Interviewer: Which surface of the target, a Fis family transcriptional regulator from Neptuniibacter, does this antibody Fv cover?

The target sequence: MNKSDKKLEKALRESLTEVCDIALESVAGFQWITHRVDFKRFPDSLRIVAVFATDDDISHAKSHREDLYLQSLITDKLTSAGIKLKKPEKQIFLDSEQACDLQCEGDWNRKLLRY

The starting design: VH: QVQLTESGPGLVAPSQSLSITCTVSGFSLKSYHVHWVRQPPGKGLEWLVVIWLDDETDYNSALKSRLSISKDNSKSQVFLKMNSLQTDDTAMYYCARFPPMDYWGQGTTLTVSS VL: DIELTQSPATLSVTPGDSVSLSCRASQSVSRYLHWYQQKSHESPRLLIKYASTRESGIPSRFSGSGSGTDFTLSINSVETEDFGMYFCQQGYGTTYTFGGGTKLEIK

Predicted complex (target, then binder):
């Protein structure tokens, strides 16, 4: 990873940490947020996963447009850091600890490979 | 700083229509939902309607036939209209930001009287 | 619609007392229950969100508990500035409702 990629990775982590701090206070059931990226195809390869406690929390969030709120919050924080998502609705995903426990025995390294 | 301010006609005759405006500052209507809530004198809070950040709406089921909500993102304004006013529509009308309802306007009083 | 029943309707207390306010939902609202304070001639102020999370700037003497249908707002050592109305509100459905309120007044 070259110096430009390291700066992008730092900007990504810092921006998503800000999102996490806000979402922990404003989005019920939200737990944490992570990303995957291939810097050879940046930013189109960027995949962002917001993790909720349960699938019921995800269903509630969607019915209350909290998924759209999170999408907007993530997009705004990344844009402020110079990272513009072209298709945020196809690059931002919701998942749950419940789903990871059932499908991947709690192993997020396995769960995140699907993104 | 986040601020919401309601403005409306104050006094309206029965059977007429209400039109009130919520003007917001310090945040974008593209990123937040806005709710209307009313409070009759000496009584509790009654939720009326939401306009979601994607312009979709959900209404209090008892009032749905008389309410409409819209917004103008470029003017930072949300508009509430209520038809066929009666005296029991007399109340303080608030707009509030969501999520969560952490900021409320100061309210505007509507009196419906002949 | 999900109905919220608050009790008691009125609490008369002396500053320094500790009190609990009840909100019961007609069906489960999970943790999607919020508490507001309203003082005379003021707009409502959010105190507790999602049953138990205190809003930023709210004193630690306020706390919320409960899940499902039964919720409690507790005020440990009431101060003179705490007198006023308290409302619960459910955010589980896409059509929201408020409880009828509890008035906290000086004895």
């Amino acid at each position: 990873m070259n110096k430009s990629d390291k700066k992008l990775e730092k900007a990504l982590r810092e921006s998503l940490t800000e999102v996490c701090d806000i979402a922990l206070e404003s989005v019920a059931g939200f737990q944490w947020i992570t990303h995957r990226v291939d810097f050879k195809r940046f930013p189109d390869s960027l995949r962002i996963v917001a993790v909720f406690a349960t699938d019921d929390d995800i269903s509630h969030a969607k019915s209350h447009r909290e998924d759209l709120y999170l999408q907007s919050l993530i997009t705004d924080k990344l844009t402020s850091a110079g990272i513009k998502l072209k298709k945020p609705e196809k690059q931002i995903f919701l998942d749950s600890e419940q789903a990871c426990d059932l499908q991947c025995e709690g192993d997020w390294n396995r769960k995140l490979l699907r993104y | 700083q986040v601020q919401l301010t309601e403005s409306g006609p104050g006094l309206v005759a029965p059977s007429q229509s209400l039109s009130i405006t919520c003007t917001v500052s310090g945040f974008s209507l593209k990123s937040y939902h806005v709710h209307w809530v009313r409070q009759p004198p000496g009584k509790g809070l009654e939720w009326l309607v939401v306009i979601w950040l994607d312009d979709e709406t959900d209404y209090n089921s008892a009032l749905k036939s008389r309410l409409s909500i819209s917004k103008d993102n470029s003017k930072s304004q949300v508009f509430l209209k209520m038809n066929s006013l009666q005296t029991d529509d007399t109340a303080m009308y608030y707009c509030a930001r969501f999520p969560p309802m952490d900021y409320w306007g100061q309210g505007t009083t509507l009196t419906v009287s002949s | 619609d999900i109905e919220l029943t608050q009790s008691p309707a009125t609490l008369s207390v002396t500053p320094g007392d500790s009190v609990s306010l009840s909100c019961r939902a007609s069906q489960s609202v999970s943790r999607y229950l919020h508490w507001y304070q309203q003082k005379s001639h003021e707009s409502p102020r959010l105190l507790i969100k999602y049953a138990s999370t205190r809003e930023s700037g709210i004193p630690s003497r306020f706390s919320g508990s409960g899940s499902g249908t039964d919720f409690t707002l507790s005020i440990n050592s009431v101060e003179t500035e705490d007198f006023g109305m308290y409302f619960c509100q459910q955010g589980y459905g896409t059509t929201y409702t408020f409880g009828g309120g509890t008035k906290l007044e000086i004895k």

Designer: A largely helical patch comprising Ile22, the stretch from Glu25 to Gly29, and residues between Asp56 and Asp76. All structures and binding effects here are computed, not measured. HC and LC mark the antibody's heavy and light chains, each numbered sequentially; residues without a chain label belong to the target.

Interviewer: What does HC Leu53Asn do?

Designer: The leucine, in CDR-H2, rests against Leu68 and Tyr69. This candidate comes out far behind the starting design in the prediction. No reliable pose emerges, so I can only infer that a polar amide suits those hydrophobic neighbours poorly.

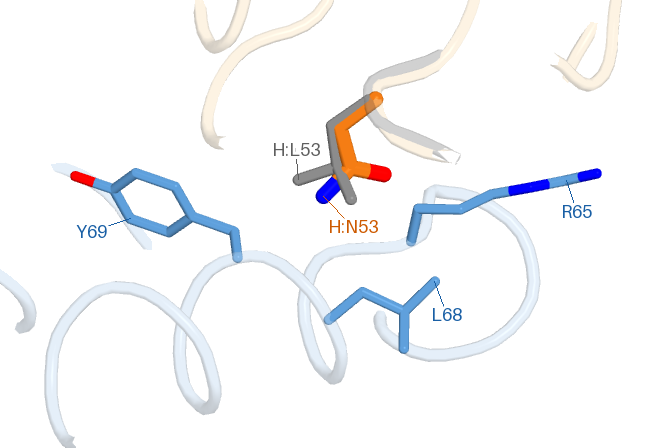
HC Leu53Asn laid onto the earlier pose, with the old side chain gray, the new one orange, and target Arg65, Leu68 and Tyr69 blue. In every panel, a dashed line is a polar contact in that particular model; the text follows the consensus of the predictions, so the two can differ.

Interviewer: And next door, HC Asp54Glu?

Designer: The aspartate touches Leu68. Glutamate is predicted to be very damaging. Again the pose is uncertain; since the charge is unchanged, the extra length may be the problem.

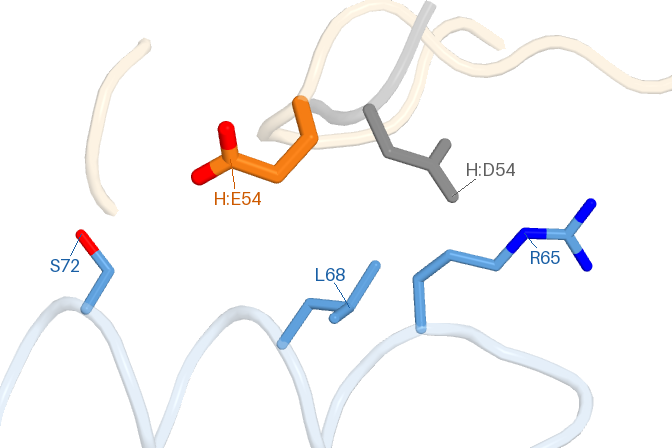
HC Asp54Glu with target Arg65, Leu68 and Ser72.

Interviewer: What about HC Ser31Ile?

Designer: This CDR-H1 serine hydrogen-bonds to Ser72. The candidate is predicted to bind more tightly and becomes the working design, the reference for what follows. Isoleucine lies across Tyr69, Ser72, Leu73 and Asp76, while HC Tyr32 gains a hydrogen bond to Tyr69. Covering more of the helix probably outweighs losing serine's bond.

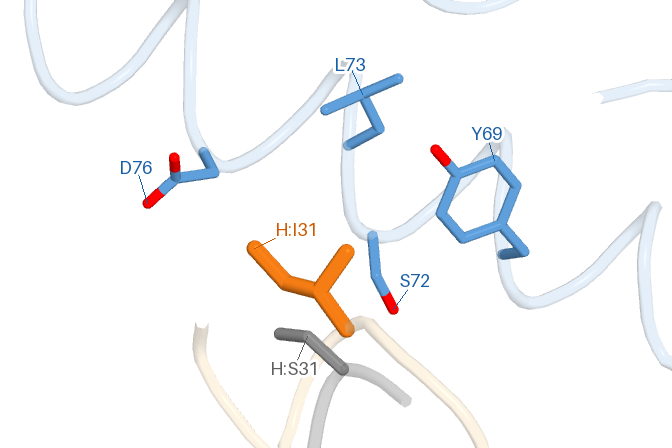
HC Ser31Ile with target Tyr69, Ser72, Leu73 and Asp76.

Interviewer: How does HC Tyr32Arg fare?

Designer: The tyrosine leans on Tyr69 and hydrogen-bonds to it. The prediction is about level, so tyrosine stays. Arginine still touches Tyr69 and forms a salt bridge with Glu66, but HC Ile31 loses much of its packing, which may cancel the gain.

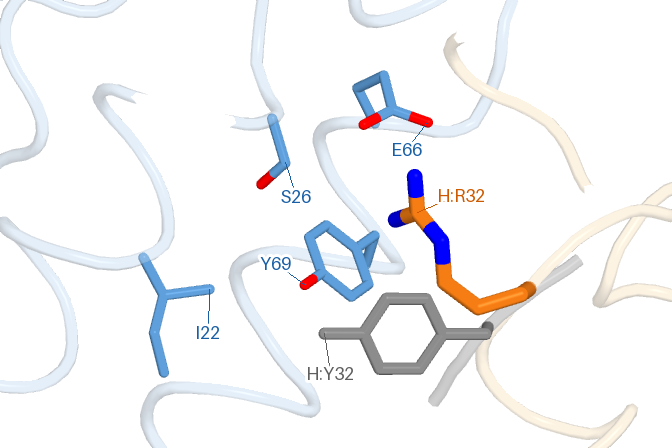
HC Tyr32Arg with target Ile22, Ser26, Glu66 and Tyr69.

Interviewer: On the light chain, what about LC Gly91Glu?

Designer: This CDR-L3 glycine hydrogen-bonds through its backbone to His60 and His64. The substitution is predicted to stabilize the complex greatly and joins the working design. Glutamate keeps those bonds, lies against both histidines and adds a hydrogen bond to His60, while HC His33 and HC Phe98 gain contacts with Arg65 and His64, respectively. That fit apparently outweighs the like charge of nearby Glu66.

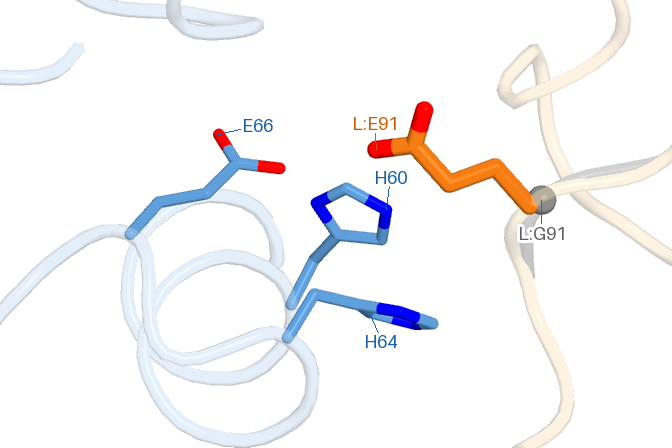
LC Gly91Glu with target His60, His64 and Glu66.

Interviewer: And LC Tyr32Arg?

Designer: This CDR-L1 tyrosine contacts Ala28 and His60 and hydrogen-bonds to Asp57. The candidate is predicted to bind far more weakly. Arginine retains only His60, and HC His33 and HC Phe98 lose contacts too. A flexible cation seemingly cannot replace the ring and its well-placed hydroxyl.

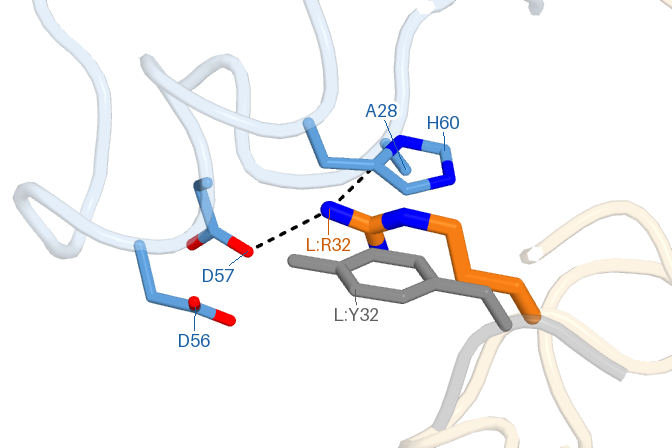
LC Tyr32Arg with target Ala28, Asp56, Asp57 and His60.

Interviewer: What happens with HC Trp52Phe?

Designer: The CDR-H2 tryptophan sits against His64 and Arg65. Phenylalanine is predicted to be tolerated, without a gain, so it is not adopted. It touches only Arg65, suggesting that the His64 contact is dispensable here.

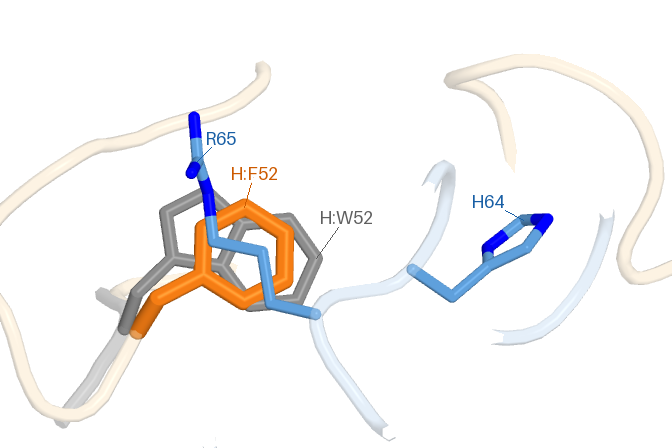
HC Trp52Phe with target His64 and Arg65.

Interviewer: What about LC Glu91Asp?

Designer: The glutamate both touches and hydrogen-bonds to His60 and His64. Aspartate comes out far behind in the prediction, so glutamate stays. The hydrogen bonds survive, but packing against His60 disappears. Reach probably matters here, beyond charge alone.

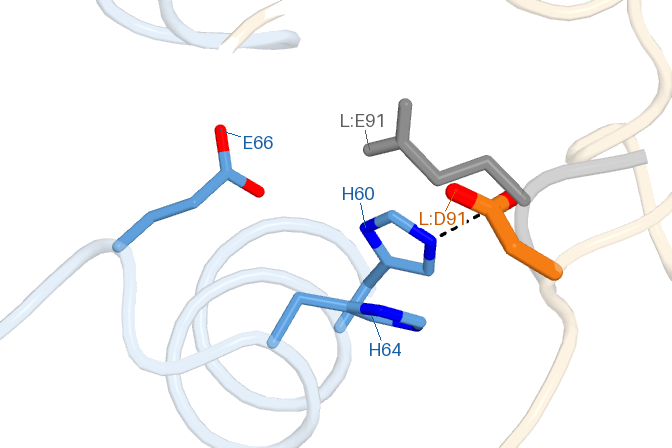
LC Glu91Asp with target His60, His64 and Glu66.

Interviewer: And HC Trp52Tyr?

Designer: The working design still has tryptophan against His64 and Arg65. Tyrosine is predicted to be advantageous and is carried forward. Like phenylalanine, it touches only Arg65, and HC Phe98 loses contact with Glu66, so the contacts do not explain the gain. The comparison with phenylalanine points to the hydroxyl, which may suit these polar surroundings.

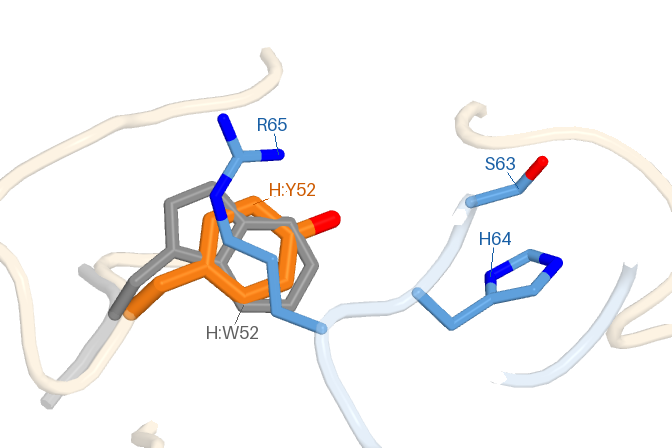
HC Trp52Tyr with target Ser63, His64 and Arg65.

Interviewer: How does LC Thr94Val compare?

Designer: This CDR-L3 threonine only grazes Ser63 and His64. Predicted binding hardly changes, and threonine stays. The similarly shaped valine is just as peripheral, so the hydroxyl probably contributes little.

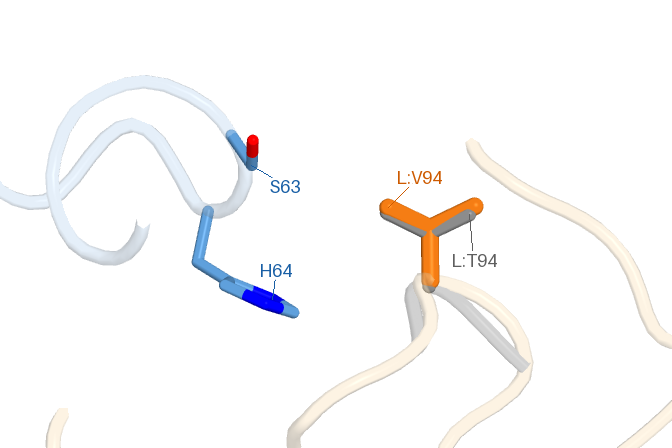
LC Thr94Val with target Ser63 and His64.

Interviewer: In CDR-H3, what does HC Phe98Gln do?

Designer: The phenylalanine rests on His64. Glutamine is predicted to destabilize the complex severely. It touches Tyr69 instead, and the surrounding contacts rearrange, with HC Tyr32 losing its bond to Tyr69 and HC His33 switching from the Arg65 backbone to Glu66. A ring against His64 may hold this region in place.

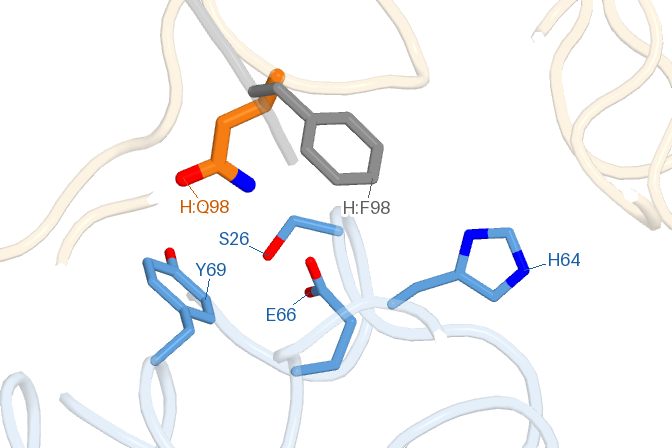
HC Phe98Gln with target Ser26, His64, Glu66 and Tyr69.

Interviewer: And its neighbour, HC Pro99Lys?

Designer: The proline nestles against Glu66 and Tyr69. This candidate falls far behind in the prediction. Lysine gains a salt bridge to Glu66 and a hydrogen bond to the Ser26 backbone, yet HC Ile31 loses Ser72, Leu73 and Asp76. The new bonds probably cannot repay that lost packing and the loss of proline's rigidity.

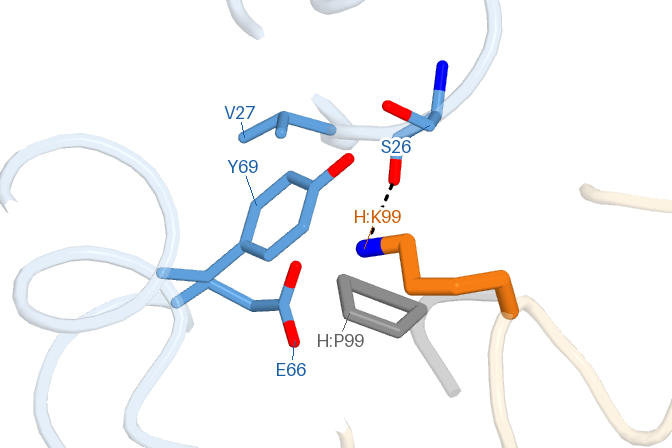
HC Pro99Lys with target Ser26, Val27, Glu66 and Tyr69.

Interviewer: What about LC Arg31Lys?

Designer: This CDR-L1 arginine forms a salt bridge with Asp57. The candidate comes out about even in the prediction, and arginine stays. Lysine makes the same bridge, so either positive side chain seems sufficient.

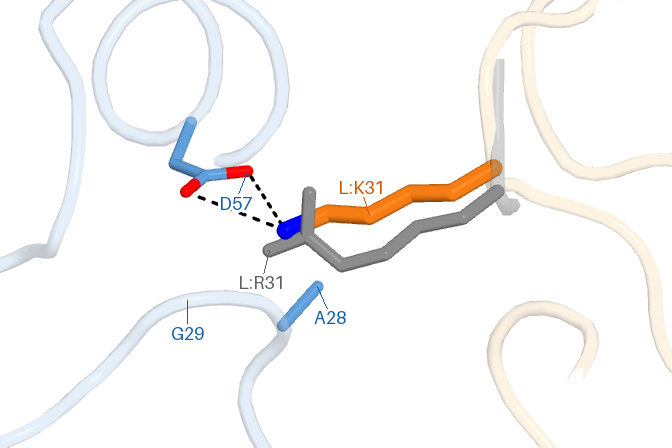
LC Arg31Lys with target Ala28, Gly29 and Asp57.

Interviewer: What comes of LC Ser56Thr?

Designer: The serine, in CDR-L2, has no consistent target contact. Threonine is predicted to be neutral and is not kept. It merely brushes Glu25, presumably too lightly to matter.

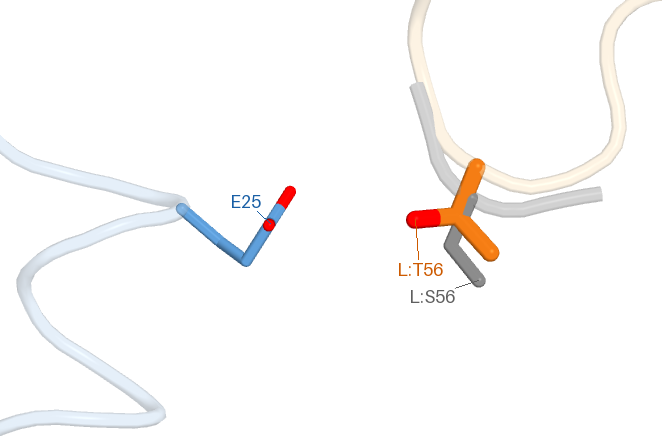
LC Ser56Thr with target Glu25.

Interviewer: And HC Phe98Tyr?

Designer: The phenylalanine lies against His64. Predicted binding is about the same, so the working design stands. Tyrosine keeps that contact and hydrogen-bonds to Glu66, while LC Glu91 loses its packing against His64. Set beside the glutamine result, this suggests the aromatic ring is what counts.

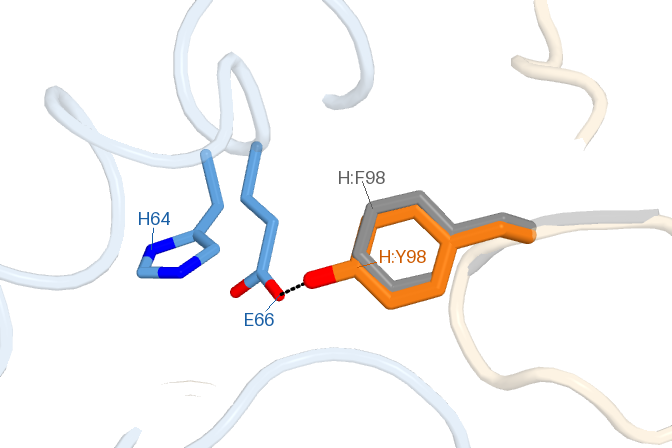
HC Phe98Tyr with target His64 and Glu66.

Interviewer: How about HC Leu53Ile?

Designer: The leucine touches Leu68 and Tyr69. Isoleucine is predicted to be tolerated, with no advantage, so leucine stays. Isoleucine reaches only Leu68, while the HC Lys30 backbone gains a bond to Ser72. Unlike asparagine, it preserves the hydrophobic character this site appears to need.

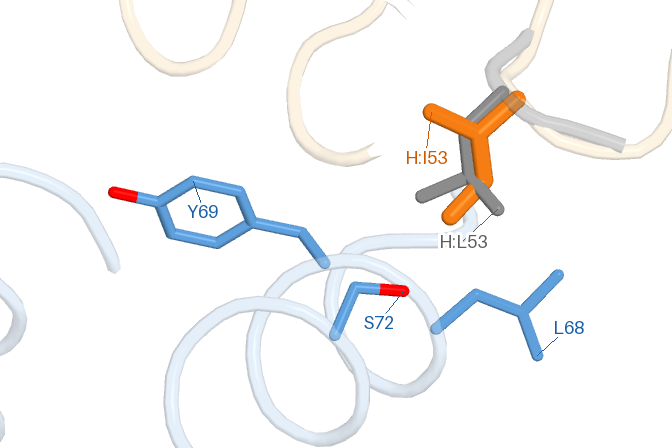
HC Leu53Ile with target Leu68, Tyr69 and Ser72.

Interviewer: What does HC Lys30Thr do?

Designer: This CDR-H1 lysine has only a glancing contact with Ser72. The prediction is essentially unchanged, and lysine stays. Threonine hydrogen-bonds to Ser72 through its backbone, as lysine can too, so the side chain probably matters little.

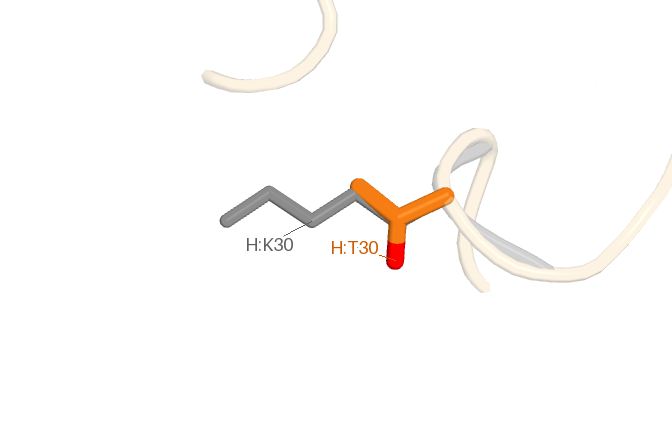
Close-up of HC Lys30Thr.

Interviewer: Which design is best overall?

Designer: HC Ser31Ile + HC Trp52Tyr + LC Gly91Glu. It comes out far ahead of the start in the prediction, with a confidently modelled interface.

Its sequence: VH: QVQLTESGPGLVAPSQSLSITCTVSGFSLKIYHVHWVRQPPGKGLEWLVVIYLDDETDYNSALKSRLSISKDNSKSQVFLKMNSLQTDDTAMYYCARFPPMDYWGQGTTLTVSS VL: DIELTQSPATLSVTPGDSVSLSCRASQSVSRYLHWYQQKSHESPRLLIKYASTRESGIPSRFSGSGSGTDFTLSINSVETEDFGMYFCQQEYGTTYTFGGGTKLEIK

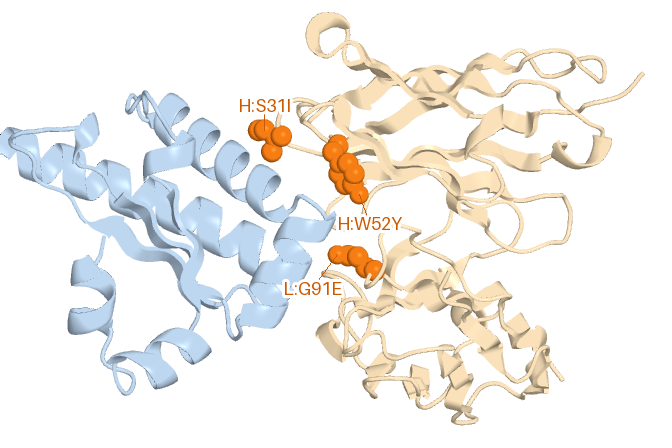
The whole final complex, with the target pale blue, the binder pale orange, and the side chains of HC Ser31Ile + HC Trp52Tyr + LC Gly91Glu as orange spheres.

Interviewer: So what does this target want from a binder?

Designer: Around His60 and His64, the predictions favor glutamate's reach at LC 91, tyrosine at LC 32 and an aromatic ring at HC 98. Along the helix from Glu66 to Asp76, they favor nonpolar packing: isoleucine at HC 31, leucine or isoleucine at HC 53, and proline at HC 99. Beside Arg65, they prefer tyrosine at HC 52 and the short aspartate at HC 54, which forms a salt bridge with that arginine in the final model. Either arginine or lysine at LC 31 serves Asp57, and peripheral positions accept the substitutions tried without benefit.

The predictions argue against changing the length of those two acidic side chains, putting polar amides at HC 53 or HC 98, placing arginine at LC 32, or gaining a salt bridge to Glu66 at the expense of packing along the helix.